A site made mostly of β-strand, like this one on a DUF3224 domain-containing protein from Alteromonas, poses a mixed chemical problem. Polar backbone groups lie beside greasy and charged side chains, and a binder has to make up for the water it strips from them. The binder here is a nanobody, with both chains numbered sequentially. All structures and binding effects are computed, not measured.

Target: MNCNGQFSITGWDENILSEKREGVKQTHASITQAYEGSMAGQSDVEFLMSYQTSMLALFVGFESFVGVIDGRRGTISFKHDGKFENGIASSNFSSIDGSATGELSNCDISGTFESAEGGKANYTINLTE

Starting nanobody: EVQLLESGGGEVQPGGSLRLSCAASGFTGSPPGMSWYRQAPGKQREWVSTIDISGRTYYAESVKGRFTISRDNAKNTLYLQMSSLRAEDTAVYYCAALDPDSSLFFFKNYWGQGTLVTVKP

The baseline is the best design so far, and each mutant is made from it and compared with it.

With Asn109Leu in CDR3, the binder likely ranks below the baseline. Asn109 hydrogen-bonds to the backbone of target Trp12. Leucine is similar in size but its side chain cannot make that bond, which may be why the mutant has no reliable docked position.

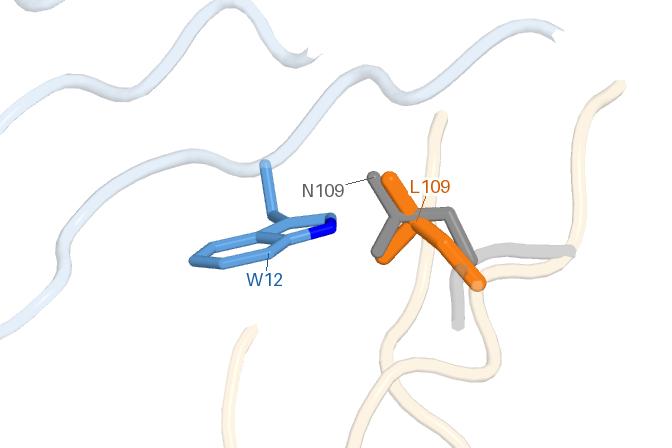
Asn109Leu beside target Trp12, overlaid on the baseline pose, with the old side chain gray, the new one orange and target residues blue. The close-ups each come from a single predicted structure, whose polar contacts are dashed; the description keeps to bonds found in a majority of the models.

Next is Phe105Ser, also in CDR3, and the result is a looser predicted binder. Phe105 nestles among target Phe7, Ile9, Trp12, Ala89, Phe113 and Ser115, while the serine mutant cannot be placed with confidence. A small hydroxyl side chain is presumably poor cover for this largely hydrophobic patch.

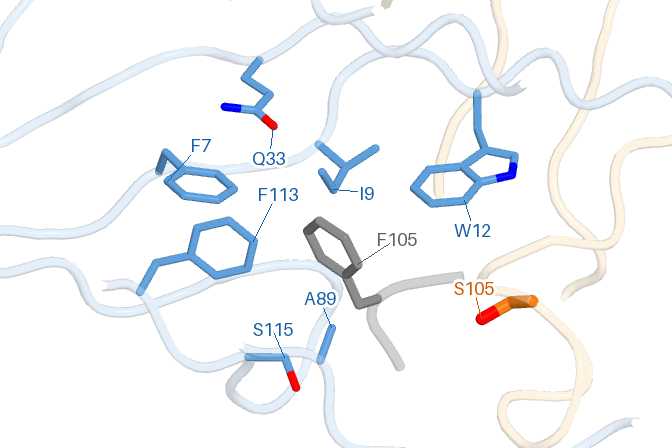
Phe105Ser overlaid on the baseline pose, with target residues including Phe7, Ile9, Trp12 and Phe113.

Relative to the baseline, Arg56Gly in CDR2 is predicted to weaken association. The swap removes a salt bridge to target Glu36 and leaves the binding mode uncertain. Both the lost charge and glycine's extra flexibility could contribute.

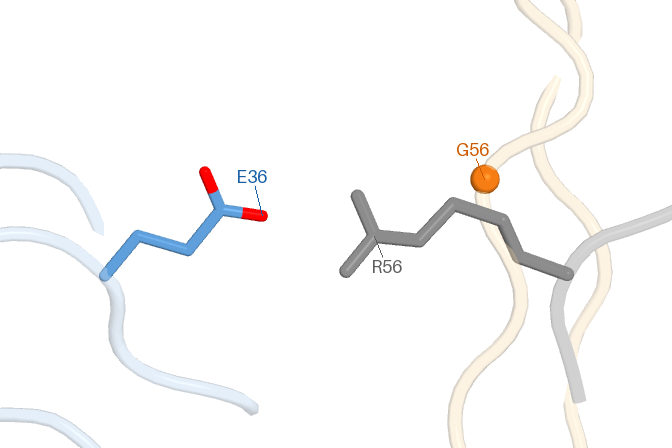
Arg56Gly with target Glu36.

With Tyr58Val, the nanobody likely falls below the baseline. This CDR2 tyrosine lies against target Thr10 and Ala34. Short, branched valine probably cannot span the same surface, and no convincing complex emerges.

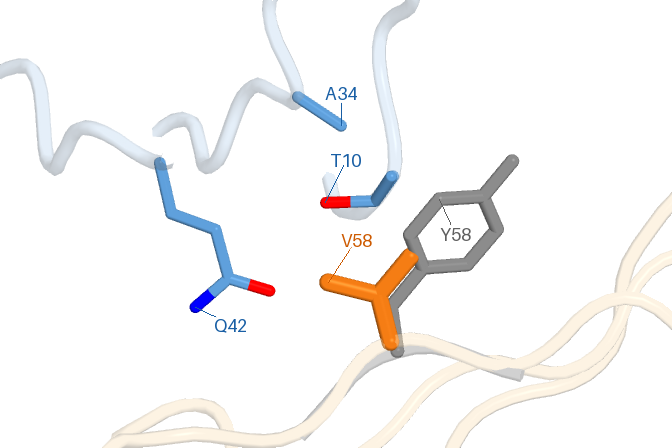
Tyr58Val overlaid on the baseline pose, with target Thr10, Ala34 and Gln42.

Tyr58His, at the same position, gives a binder modelled as about as tight as the baseline. Histidine still rests on target Thr10, though no longer on Ala34. Taken with valine, this suggests that a flat ring matters more than tyrosine specifically. The baseline keeps Tyr58.

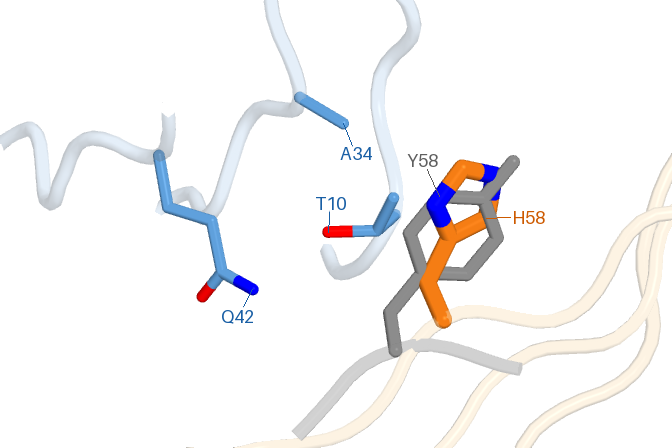
Tyr58His with target Thr10, Ala34 and Gln42.

Compared with the baseline, Asn109Tyr weakens the computed association. Asparagine's bond to the target Trp12 backbone gives way to an unresolved pose. Tyrosine can hydrogen-bond too, but its hydroxyl probably sits too far out.

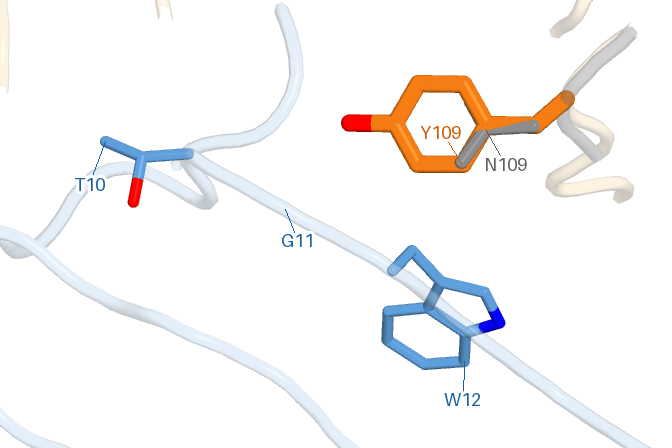
Asn109Tyr overlaid on the baseline pose, with target Thr10, Gly11 and Trp12.

With Asn109Arg, the binder is expected to rank below the baseline. Arginine offers hydrogen-bond donors, and target Asp13 is nearby, yet no dependable pose results. Since leucine, tyrosine and arginine all lose ground, the target Trp12 backbone seems to need a partner that is both short and polar.

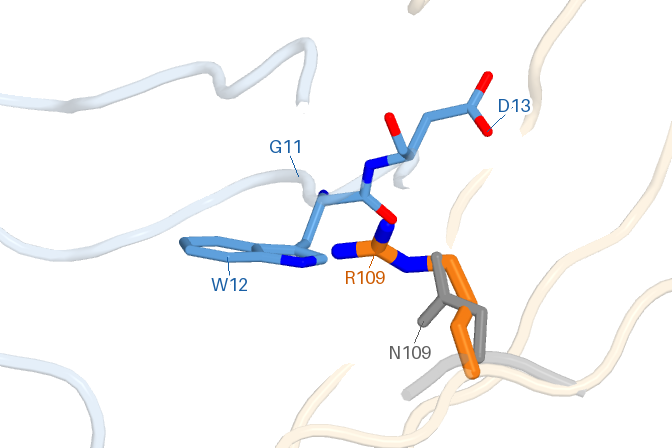
Asn109Arg overlaid on the baseline pose, with target Gly11, Trp12 and Asp13.

The next swap is Phe106Glu in CDR3, and the mutant is a tighter predicted binder. Phe106 contacts target Trp12, Met49, Phe84 and Ala89, whereas glutamate has no lasting partner. Meanwhile the binder's Phe105 picks up target Phe84. One reading is that a solvent-loving residue at 106 lets the neighbouring ring settle better. Phe106Glu joins the baseline.

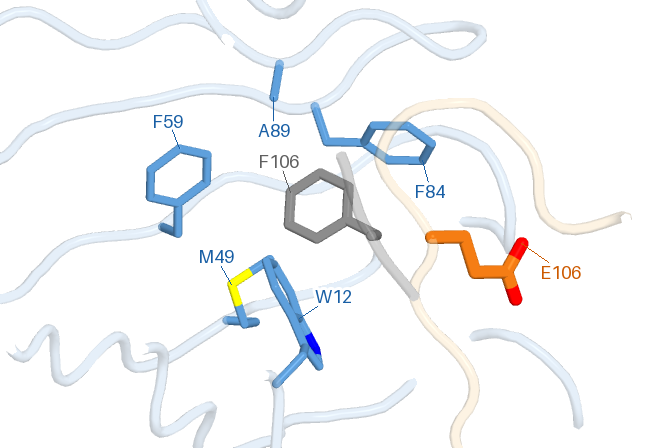
Phe106Glu with target Trp12, Met49, Phe59, Phe84 and Ala89.

Against this baseline, Leu104Ser in CDR3 leaves predicted association about unchanged. Leucine only grazes target Gly87 and Ala116, and serine only brushes Phe84, so little seems to be at stake. Binder Phe105 gains contact with target Phe47 without evident benefit, and Leu104 stays.

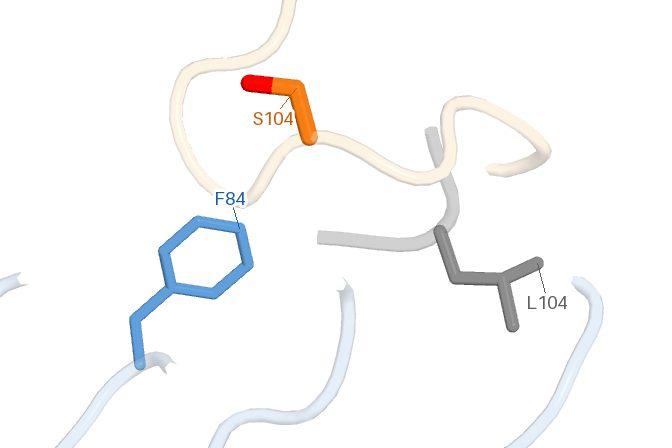
Leu104Ser with target Phe84, the baseline binder overlaid on the mutant's pose.

With Phe105Tyr, the binder likely ranks far below the baseline. Phe105 now sits against target Trp12, Met49, Phe84 and Ala89, and adding just a hydroxyl leaves no trustworthy pose. Plausibly that group either clashes or gets buried without a hydrogen-bond partner.

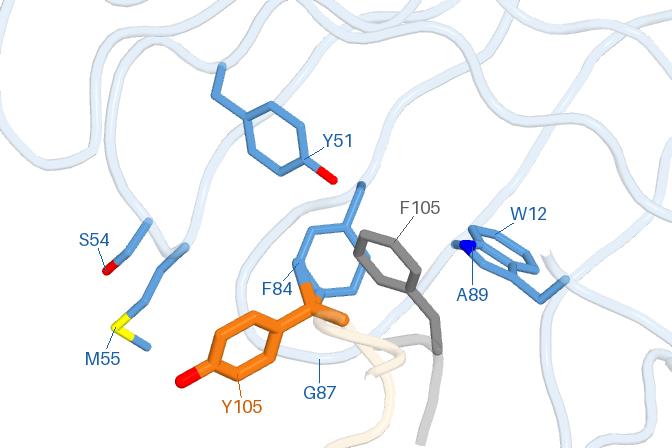
Phe105Tyr with target residues including Trp12, Tyr51, Phe84 and Ala89.

In CDR1, Gly33Leu yields a binder computed to be tighter than the baseline. Glycine makes no consistent contact, while leucine reaches target Thr10. Framework Trp47 of the binder loses both its packing and its backbone hydrogen bond to that threonine, so the new nonpolar contact apparently outweighs the loss. The baseline becomes Gly33Leu/Phe106Glu.

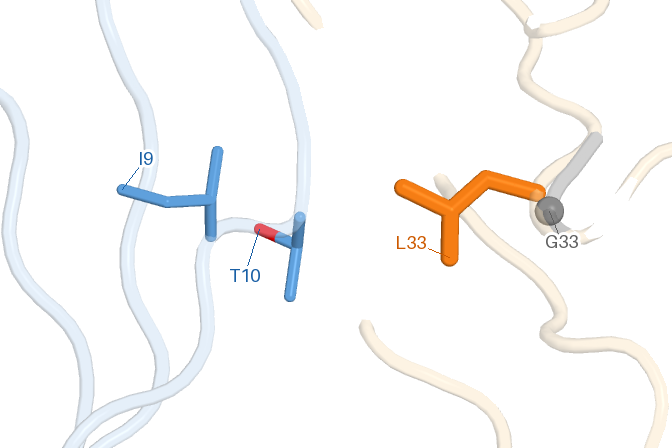
Gly33Leu with target Ile9 and Thr10.

On this background, Phe105Ser is predicted to weaken association again. Phenylalanine and serine both touch target Phe84 here, so the contact partner alone does not explain the drop. Serine presumably buries much less nonpolar surface.

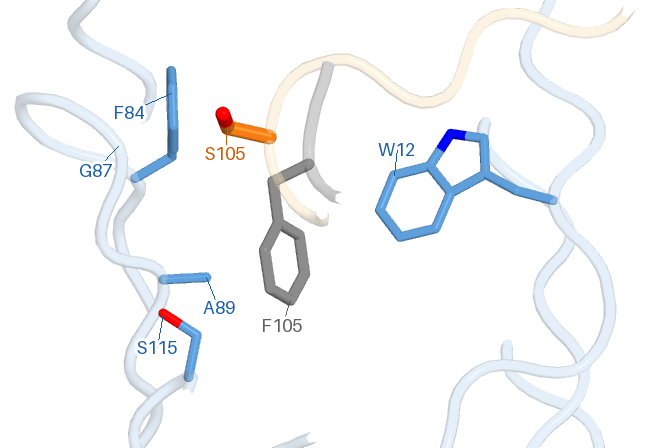
Phe105Ser with target Trp12, Phe84, Gly87, Ala89 and Ser115.

With Leu104Ile, the nanobody likely ranks beneath the baseline. In the current complex Leu104 leans on target Ile9, whereas isoleucine merely skims Ala116 and Gly118. Serine was tolerated earlier, when Leu104 had little contact, so the cost may reflect this newer packing or the strain of β-branching in the loop.

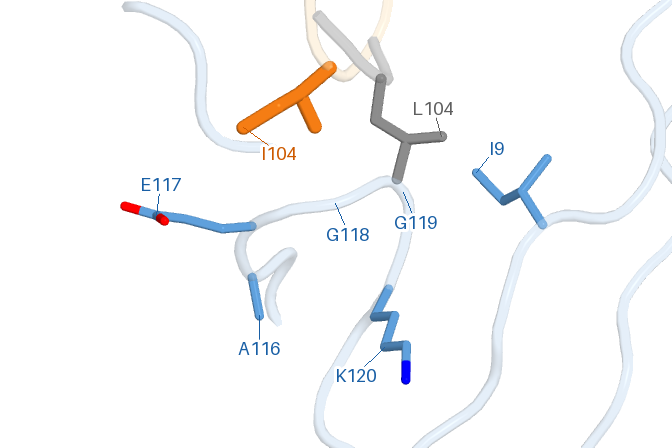
Leu104Ile with target residues including Ile9, Ala116 and Gly118.

Pro32Glu in CDR1 produces a tighter predicted binder than the baseline. Neither residue holds a contact with the target, so the interface offers no direct explanation. Replacing proline might relax the loop beside binder Leu33, but that is conjecture. The swap is carried forward.

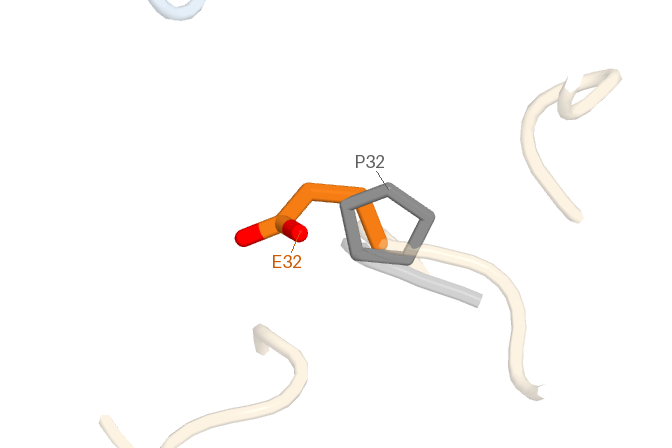
Pro32Glu, with no target residue near enough to draw.

Relative to that baseline, Phe105Gly weakens the modelled association. The ring's packing against target Met49 and Phe84 gives way to glancing contacts with Ser54, Met55 and Phe84, and the nanobody shifts position. That fits a role for Phe105 as an anchor, and it is retained.

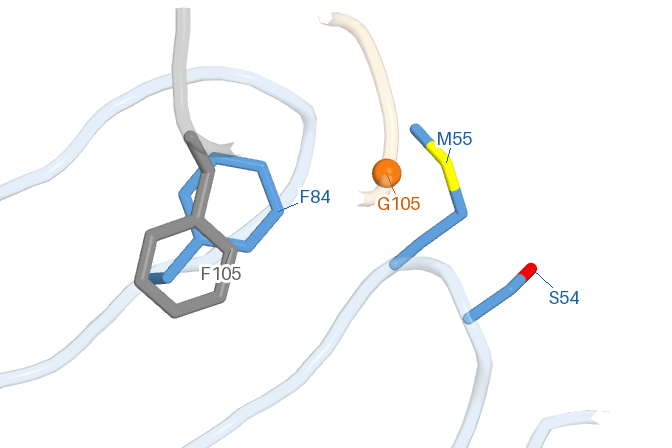
Phe105Gly with target Ser54, Met55 and Phe84, the baseline binder overlaid on the mutant's pose.

The best design overall is Pro32Glu/Gly33Leu/Phe106Glu. It is predicted to bind far better than the start, with moderate confidence in the modelled interface.

Final nanobody: EVQLLESGGGEVQPGGSLRLSCAASGFTGSPELMSWYRQAPGKQREWVSTIDISGRTYYAESVKGRFTISRDNAKNTLYLQMSSLRAEDTAVYYCAALDPDSSLFEFKNYWGQGTLVTVKP

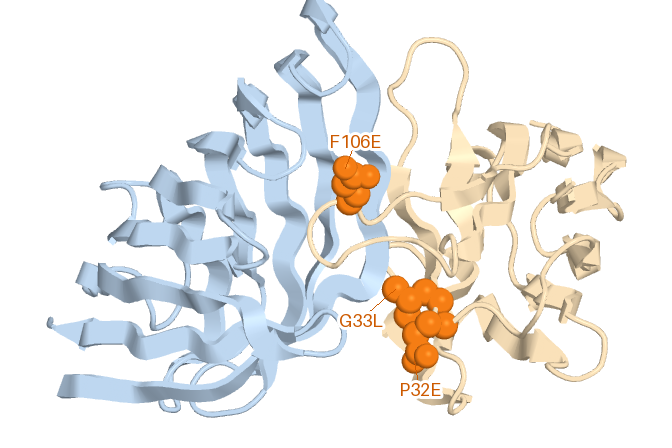
The final complex, with the target pale blue, the binder pale orange and the Pro32Glu/Gly33Leu/Phe106Glu side chains as orange spheres.

For this target, the predictions favor polar groups that meet strand backbone, flanked by nonpolar packing. Binder Tyr37 and Asn109 bond to the backbone of target Trp12, and binder Thr50 to that of Thr10. Binder Phe105 covers target Met49 and Phe84, while binder Phe107 lies against Ile9, Trp12 and Gly119. Framework Arg45 and Trp111 engage target Asp13, framework Trp47 rests on target Thr32, and the backbone of binder Tyr59 bonds to target Gln42. Of these binder positions, only 105 and 109 are tested by swaps.

On the binder, the predictions favor a compact amide at 109, phenylalanine at 105, a flat ring at 58, leucine at 33 and 104, and glutamate at 32 and 106, where it makes no steady contact. Arginine beats glycine at 56 early on, but in the final model it sits near the like-charged target Lys120, so its original salt bridge should not be assumed. They disfavor shrinking or hydroxylating Phe105, making 109 greasy or long, and putting valine at 58 or isoleucine at 104.